A binder for this site has to satisfy two kinds of chemistry at once. The target, a globin domain-containing protein from Anoplura (the sucking lice), presents helices and loops in which oily side chains lie among polar and charged ones. Covering the oily groups is favorable, but any polar group buried along with them needs a partner to make up for the water it loses.

The target sequence, which may be one domain of the protein: MGLENSKVIPMTSDDFENVQNSWKVVMQNAEENGMFIFKTFLEKHNYFSFFKKFENTPRDELYQNQVFKNHAANIIQAIDNVILNLDNEALIKSELTALGKMHKKRKITEQQFEELKIVILEILDDVFKLPEDVLKAWSKTLNNAFVFVFDGLAMGE

The starting design, a 66-residue minibinder: MNEEDLSYLDLFNRLFQASVDFERYLRRNPEPSEEGRRVEAEYERRVAELEARMEAAAERDDDPDI

The two are predicted to dock like this:
């Protein structure tokens, strides 16, 4: 018997298009937007102490710190990979479950992922001024992606 | 171990893209061929390399990959 993940929220083709089209706007300035998302997340939740390689970098020099820049670029690229492949749930499930397994080893929990989801949604709303129906599609997308990550966290070695 | 200092998330993104590229190749080239076998072998080699580096990266005491 195959068990489907009932926590996944069904998405329509309009939902996919809304997310993918709005994401193109964000990716026009991917490096800057990635750094903004990551900095906002670290500031809102006081998580700079998790990142020893730049925790003491002055905030006005942060965007020039190569370790910070690389991590932010990796976050935006991970989101881009998911968004560009929304029609391939099997691939997304497999890859994000694997990601979750590794975060268990590094002691990252559902809380940090949920907090990141909220920061992303807030920026899409406040900075990009996306309409409510597009924000709802984003909320479904991020929820579904994180269900797979959380499944991986539960499996963690 | 690898001399490269790539983070787990960097390696994850590279693996994701490699899988996307291979699936795209298969979609465009549905019939078996000698080229297809070479592409698949290279993909499998790339996956094995990346997975080994991801395991090494996951064991390092580095900053988190959130």
């Amino acid at each position: 018997m195959g068990l489907e993940n009932s926590k996944v929220i069904p998405m329509t083709s309009d939902d996919f298009e809304n997310v993918q089209n709005s994401w193109k706007v964000v990716m026009q300035n991917a490096e800057e937007n990635g750094m903004f998302i990551f900095k906002t997340f670290l500031e809102k939740h006081n998580y700079f102490s998790f990142f020893k390689k730049f925790e003491n970098t002055p905030r006005d020099e942060l965007y020039q710190n190569q370790v910070f820049k690389n991590h932010a670029a990796n976050i935006i690229q991970a989101i881009d990979n998911v968004i560009l492949n929304l029609d391939n749930e099997a691939l997304i499930k497999s890859e994000l479950t694997a990601l979750g397994k590794m975060h268990k080893k590094r002691k990252i929990t559902e809380q940090q992922f949920e907090e990141l989801k909220i920061v992303i949604l807030e920026i899409l709303d406040d900075v990009f001024k996306l309409p409510e129906d597009v924000l709802k599609a984003w909320s479904k997308t991020l929820n579904n992606a994180f269900v797979f990550v959380f499944d991986g966290l539960a499996m963690g070695e | 171990m690898n001399e490269e200092d790539l983070s787990y998330l960097d390696l994850f993104n590279r693996l994701f893209q490699a899988s996307v590229d291979f699936e795209r190749y298969l979609r465009r080239n549905p019939e078996p061929s000698e080229e297809g076998r070479r592409v698949e072998a290279e993909y499998e080699r790339r996956v094995a390399e990346l997975e080994a580096r991801m395991e090494a990266a996951a064991e390092r005491d580095d900053d988190p990959d959130i």

Every structure and outcome here is predicted by computer, and none is measured. The binder starts with its first helix against the target's helices, while the end of its second helix and its tail reach toward the target's Arg106 and Phe51. All replacements are in the binder, and each trial is built on and compared with the best design so far.

Q: Is it true that changing Val20 to Ala would leave binding unaffected?

A: No, binding is predicted to rise. Position 20, in the first helix, only grazes target Asn85 and Leu91 with either side chain. The gains come nearby: binder Asn13 adds a backbone hydrogen bond to target Asn81, and binder Phe16 reaches target Ile92. A smaller side chain may let the helix settle more snugly. Ala20 is carried forward.

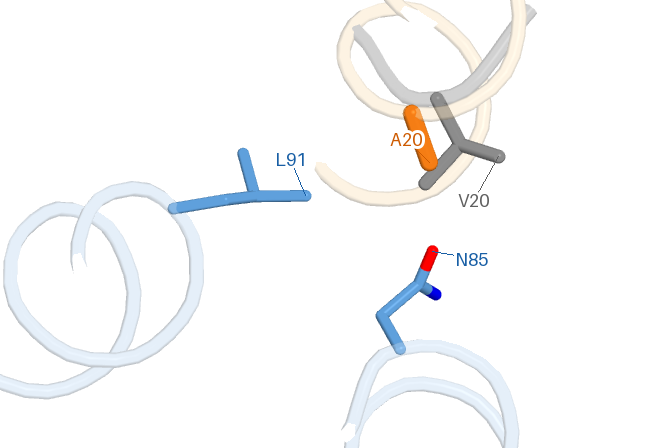
Val20 to Ala near Asn85 and Leu91, with the old side chain gray, the new one orange and target residues blue. These views use one predicted model apiece and draw its polar contacts as dashes; only those that persist from model to model count as bonds in the text.

Q: Would Phe12 to Gly, Leu15 to Phe, Asp61 to Gln and Asp62 to Met hurt how this binder sticks?

A: Yes, they are predicted to hurt badly. Glycine gives up the first helix's contacts from position 12 to target Glu95 and Leu99, and binder Tyr8 and Leu9 lose their hold on target Leu99 and Ile75. Phe15 now rests on target Glu95 and the backbone of Gln61 bonds to target Arg106, while position 62 stays marginal. The missing ring is a plausible cause, though it is not tested alone.

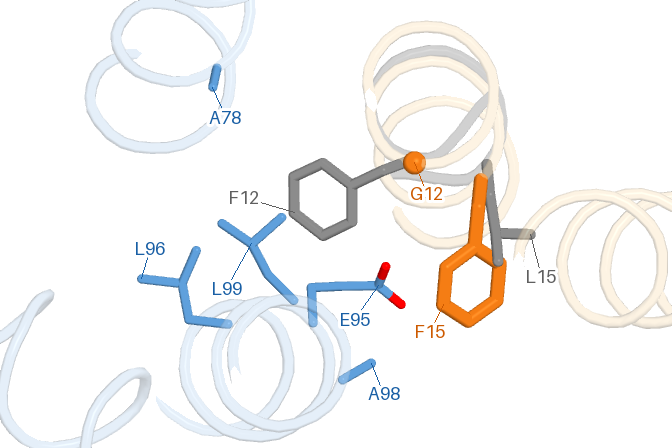
Phe12 to Gly and Leu15 to Phe, with target Glu95, Leu96 and Leu99.

Q: I need a binder at least as good as the best design so far. Does Asp62 to Pro clear that bar?

A: Yes, it is predicted to roughly match it. This tail position hardly meets target Arg106 before or after, which may explain why it can lose its charge and flexibility. Binder Ala58 gains a backbone hydrogen bond to that arginine, but with no clear benefit, Asp62 stays.

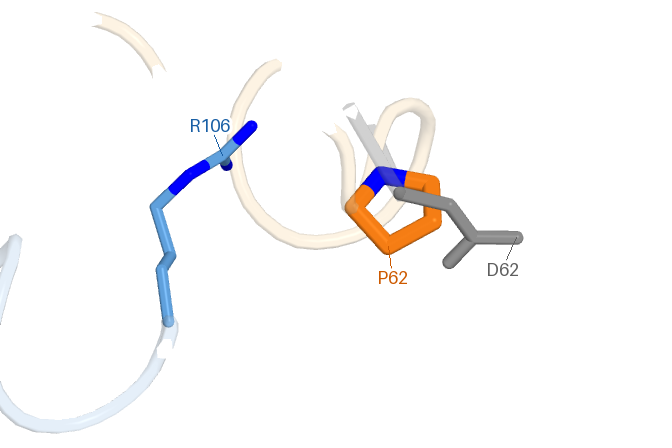
Asp62 to Pro, with target Arg106.

Q: Would Leu9 to Val, Asp10 to Ser, Phe12 to Glu and Ser19 to Tyr leave binding unaffected?

A: No, predicted binding drops sharply, and the binder has no reliable placement. All four sit in the first helix, where Leu9 lay against target Asn74 and Ile75, Asp10 against Asn74, and Phe12 against Glu95 and Leu99. Ser19 made little contact. Glutamate at 12 would bring a negative charge to a leucine and another acid, a likely mismatch, but the blame cannot be divided.

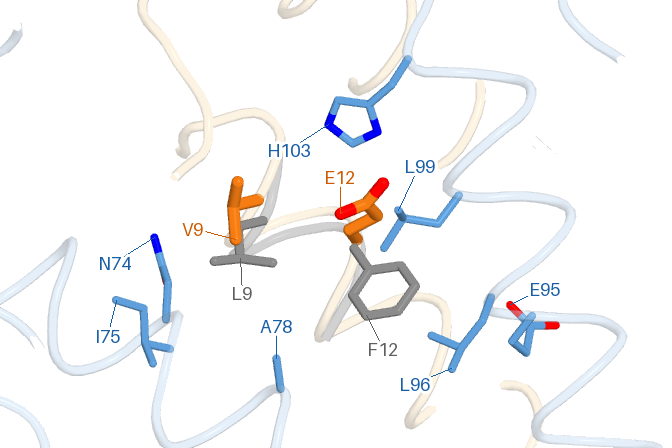
Phe12 to Glu and Leu9 to Val, with target Asn74, Ile75, Glu95 and Leu99.

Q: Would Leu9 to Ala, Ala58 to Gly, Asp61 to Leu and Asp63 to Glu weaken the binder's hold?

A: Yes, the model expects a weaker hold. Ala9 keeps target Asn74 but loses Ile75, presumably because it is too short. In the tail, Glu63 trades contacts with target Phe51 and Lys52 for a backbone hydrogen bond to Arg106. Positions 58 and 61 remain peripheral. Both the helix and the tail lose contacts, so either could be responsible.

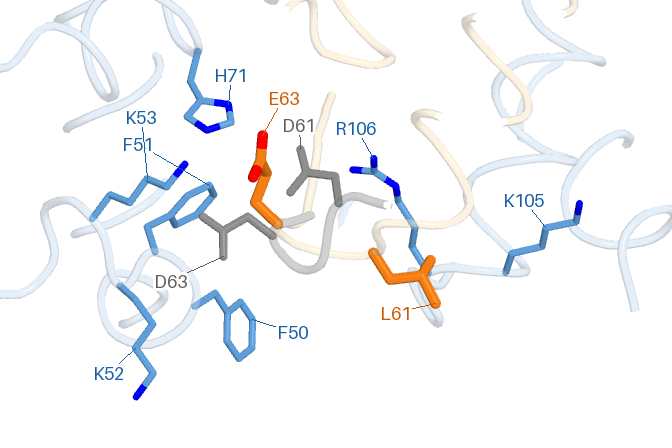
Asp63 to Glu and Asp61 to Leu, with target Phe51, Lys52, Lys105 and Arg106.

Q: Does Ala52 to Arg measure up to the best design so far?

A: Yes, the two come out about even in the prediction. Neither side chain at this position in the second helix keeps any contact with the target, so the added charge probably just meets water. Ala52 stays.

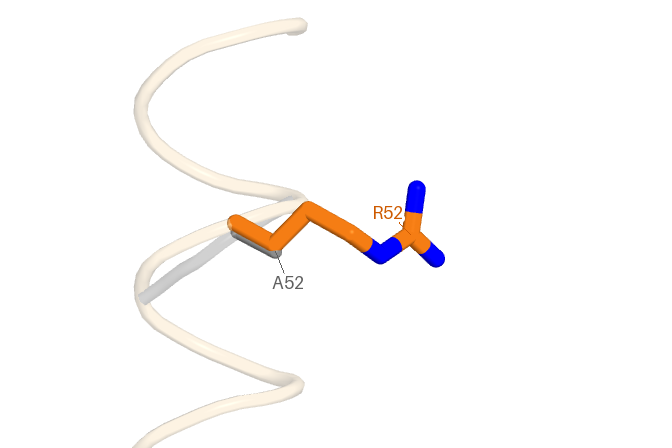
Ala52 to Arg, with no target residue close enough to be drawn.

Q: Is it true that Leu9 to Phe, Leu15 to Arg, Phe16 to Tyr and Ala57 to Glu would make no difference?

A: No, computed binding falls steeply, with no dependable arrangement of the two proteins. Binder Phe16 was nestled among target Asn81, Val82, Asn85, Leu91, Ile92 and Glu95, and a tyrosine hydroxyl may find neither room nor a partner in that partly oily pocket. The ring at 9 could also crowd target Asn74 and Ile75. Positions 15 and 57 had only glancing contacts.

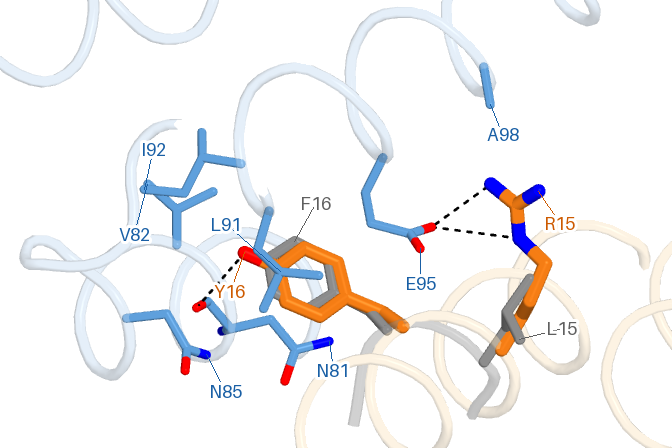
Phe16 to Tyr and Leu15 to Arg, with target Val82, Leu91, Ile92 and Glu95.

Q: Would Phe12 to Trp, Asn13 to Glu, Phe16 to Tyr and Ile66 to Arg hurt binding?

A: Yes, the predicted loss is large, and the model cannot place the binder with confidence. Asn13 was hydrogen bonding to the target backbone at Asn74 and Ala78, and also to Asn81. Its side-chain amide can donate hydrogen bonds, which a charged glutamate cannot. Both neighboring rings grow too, and the terminal Ile66, which lay on target Phe41, becomes charged. Any of these could matter.

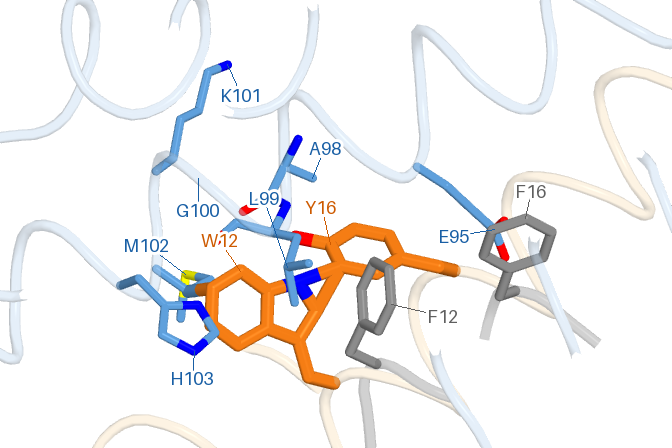
Phe16 to Tyr and Phe12 to Trp, with target Glu95, Leu99, Met102 and His103.

Q: I want to lose no ground. Does the variant with Leu9 to Glu, Asp61 to Glu, Asp62 to Glu and Ile66 to Leu manage that?

A: No, it is predicted to fall far short. Glu9 and Glu61 both form salt bridges with target Arg106, but position 9 loses target Ile75. Leu66 keeps none of isoleucine's contacts with target Phe41, Gln112 and His103, and Glu62 has no lasting partner. New charge pairs at the surface apparently do not make up for the lost packing.

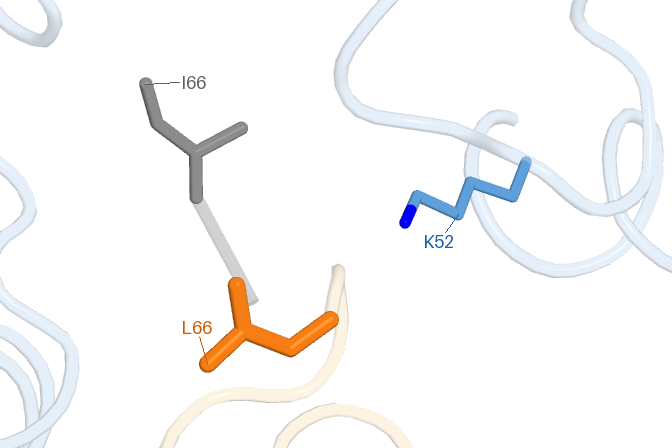
Ile66 to Leu near target Lys52, with the old binder laid onto the new pose.

Q: Would Phe12 to Asn, Leu15 to Tyr, Glu23 to Ala and Ile66 to Leu leave binding as it is?

A: No, a large drop is predicted. Asn12 still meets target Leu99 but loses Glu95, which Tyr15 now covers. Ala23 cannot keep glutamate's hydrogen bond to target Asn88, and binder Phe16 slips off target Ile92. Leu66 again loses target Phe41 and merely brushes Phe51 and His71. This hints that shape matters at the tip of the tail, since leucine is about as oily as isoleucine.

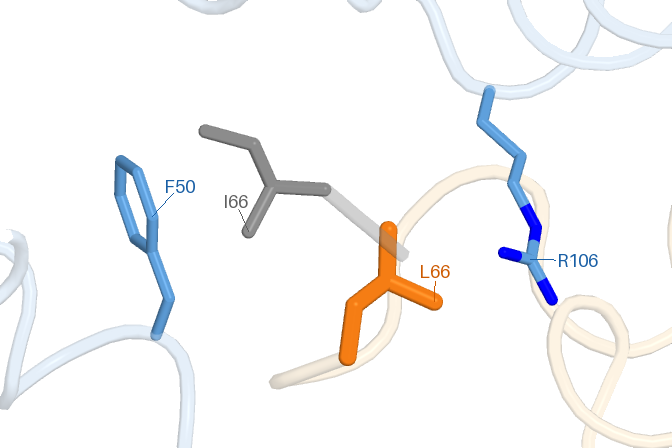
Ile66 to Leu with target Phe50 and Arg106, the old binder laid onto the new pose.

Q: Would Gln17 to Phe, Ser19 to Thr, Glu23 to Ala and Asp65 to His harm the interaction?

A: Yes, severely in the prediction, which settles on no trustworthy pose. Gln17 and Ser19 were at the fringe of the interface. The replacements at 23 and 65 remove the acids that hydrogen bonded to target Asn88 and formed a salt bridge with target Arg106. Those losses may contribute, as may the added bulk, but the old contacts cannot say which.

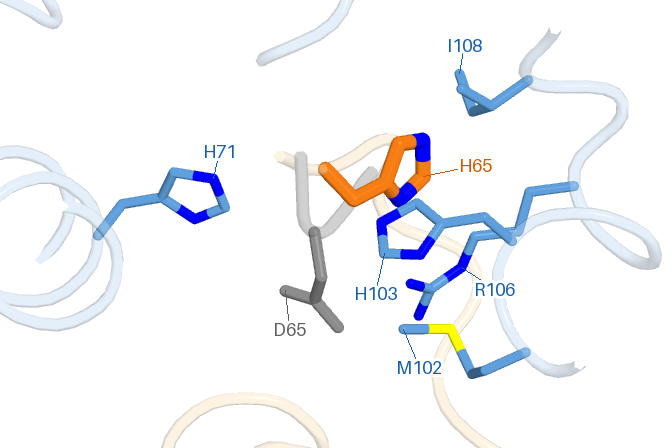
Asp65 to His, with target His71, His103, Arg106 and Ile108.

Q: Is Pro64 to Ala at least as good as the best design so far?

A: Yes, the model puts them about level. Alanine keeps this tail position against target Phe50, Phe51 and Ile108 and adds a backbone-to-backbone hydrogen bond with Phe50. Binder Asp65 also picks up target His71. A small nonpolar side chain seems sufficient here, but without a clear gain, Pro64 stays.

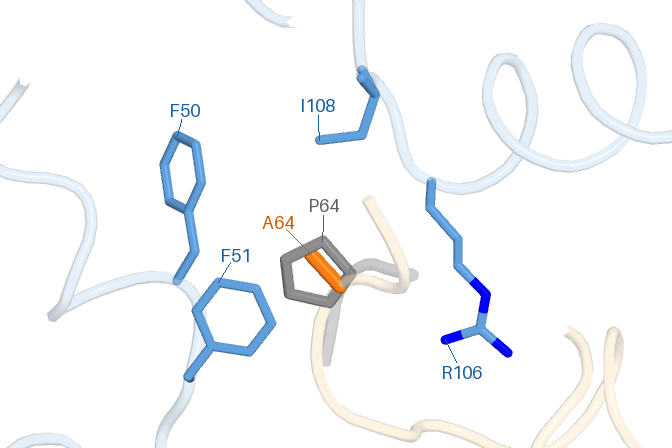
Pro64 to Ala, with target Phe50, Phe51, Arg106 and Ile108.

Q: Is it true that Met1 to Thr, Phe16 to Tyr, Asp63 to Tyr and Ile66 to Ala would leave binding unaffected?

A: No, predicted binding is far weaker, and no convincing complex emerges. Met1 was hardly involved, but Asp63 met target Phe51 and Lys52, and alanine has much less surface than Ile66 to offer target Phe41. Tyr16 once more accompanies a lost pose, which strengthens the suspicion about its hydroxyl without isolating it.

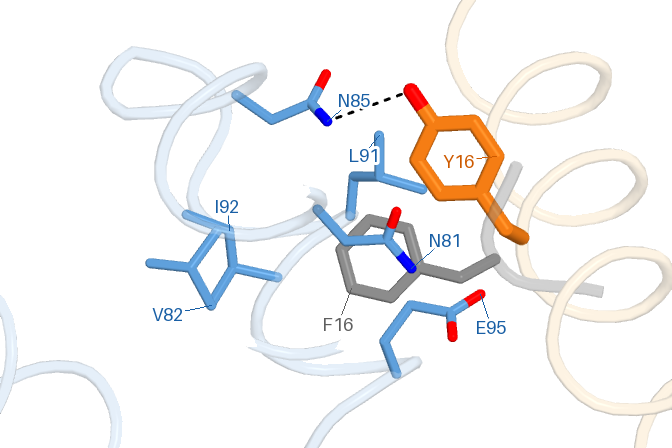
Phe16 to Tyr, with target Asn81, Val82, Leu91 and Ile92.

Q: Would Asn2 to Pro, Ser19 to Asp, Arg53 to Leu and Asp65 to Ser hurt how this binder sticks?

A: No, they are predicted to help, and all four are carried forward. Positions 2 and 53 stay clear of the target. Asp19 rests against target Glu95 despite their like charges, and Ser65 gives up the salt bridge to target Arg106 and the backbone bond to His103. The tail rearranges: binder Ile66 gains target Phe51, while binder Asp63 leaves target Phe51 and Lys52, and Pro64 leaves Ile108. The tail may sit better this way, but the contacts do not clearly explain the gain. Evidently the salt bridge from position 65 is dispensable in this combination.

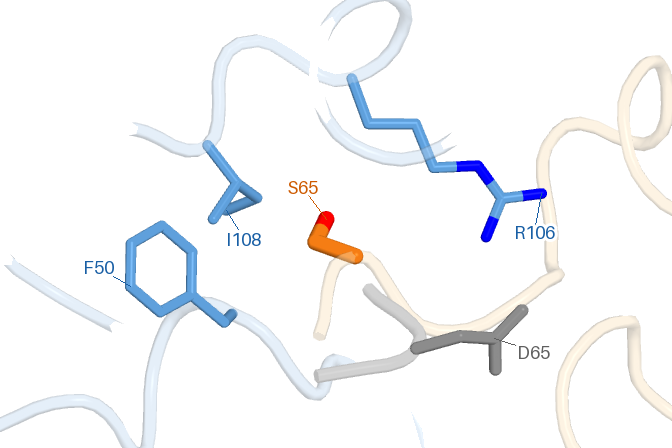
Asp65 to Ser with target Phe50, Arg106 and Ile108, the old binder laid onto the new pose.

Q: I need to match the best design so far. Do Leu9 to Met, Phe16 to Met, Ala57 to Ser and Asp62 to Glu get me there?

A: No, they are predicted to miss by a wide margin, leaving the binder's position uncertain. Methionine is oily, but its flexible chain may not reproduce the fit of Leu9 on target Ile75 or of Phe16 among target Val82, Leu91 and Ile92. The other two positions were also engaged, Ala57 through a backbone bond to target Arg106 and Asp62 through a salt bridge with target Lys53.

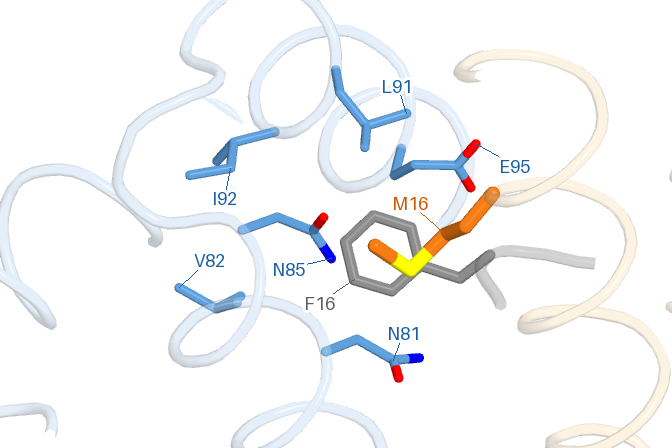
Phe16 to Met, with target Val82, Leu91, Ile92 and Glu95.

Q: Would Tyr8 to Phe leave binding unaffected?

A: No, binding is predicted to drop, so Tyr8 stays. Both rings lie against target Leu99 and Met102 from the start of the first helix. The losses are farther off: binder Ala57 no longer bonds to target Arg106, and binder Ile66 leaves target Phe51. The hydroxyl may help position these parts, though it shows no direct hydrogen bond to the target in the best design so far.

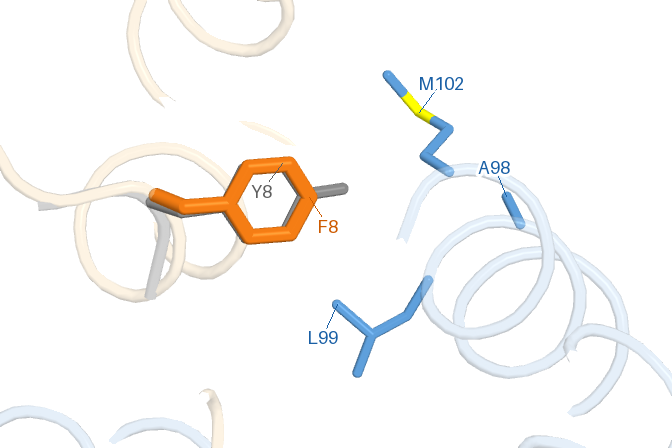
Tyr8 to Phe, with target Ala98, Leu99 and Met102.

Q: Would Asp10 to Ala hurt binding?

A: No, the prediction shows no real effect. Aspartate leans on target Asn74 from the first helix, whereas alanine scarcely reaches it, and binder Asp62 loses its salt bridge with target Lys53. Neither contact seems to carry much weight. Asp10 stays.

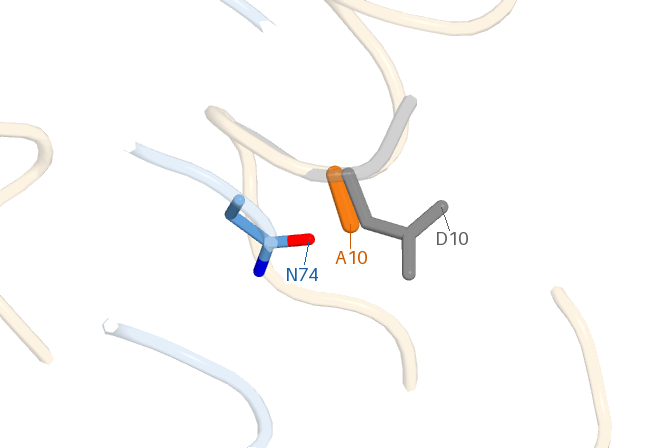
Asp10 to Ala, with target Asn74.

The best design overall combines Val20 to Ala with Asn2 to Pro, Ser19 to Asp, Arg53 to Leu and Asp65 to Ser. It is predicted to bind far better than the starting design, and its interface is modelled with confidence.

Its sequence: MPEEDLSYLDLFNRLFQADADFERYLRRNPEPSEEGRRVEAEYERRVAELEALMEAAAERDDDPSI

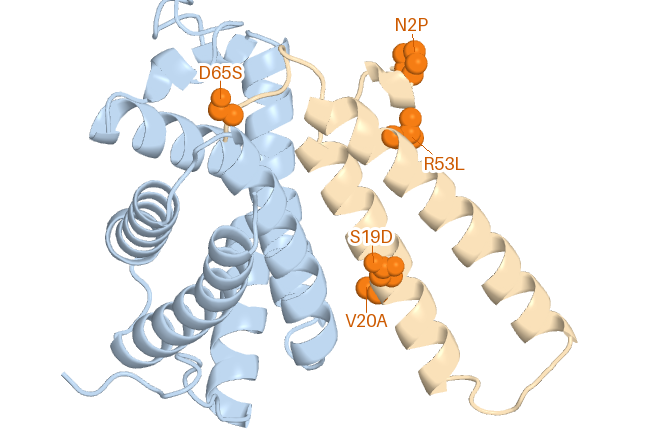
The final complex, with the target pale blue, the binder pale orange and side chains that differ from the start as orange spheres.

For this target, the predictions favor a helix with closely fitting oily side chains: Leu9 on target Ile75, Phe12 on target Leu99, and Phe16 among target Val82, Leu91 and Ile92. Between them, the amide of Asn13 bonds to the target's backbone and Asn81, and farther along Glu23 bonds to target Asn88. The tail ends with Ile66 against target Phe41, Phe50, Phe51 and Ile108. Every variant altering one of these binder positions fares worse, though always alongside other replacements.

Single replacements give firmer guidance: the predictions favor tyrosine over phenylalanine at binder position 8 and the smaller alanine over valine at 20, and they tolerate the lone changes tried at 10, 52, 62 and 64. They argue against shrinking, enlarging or adding polarity to the helix's oily anchors, and against giving up their packing for extra salt bridges to target Arg106.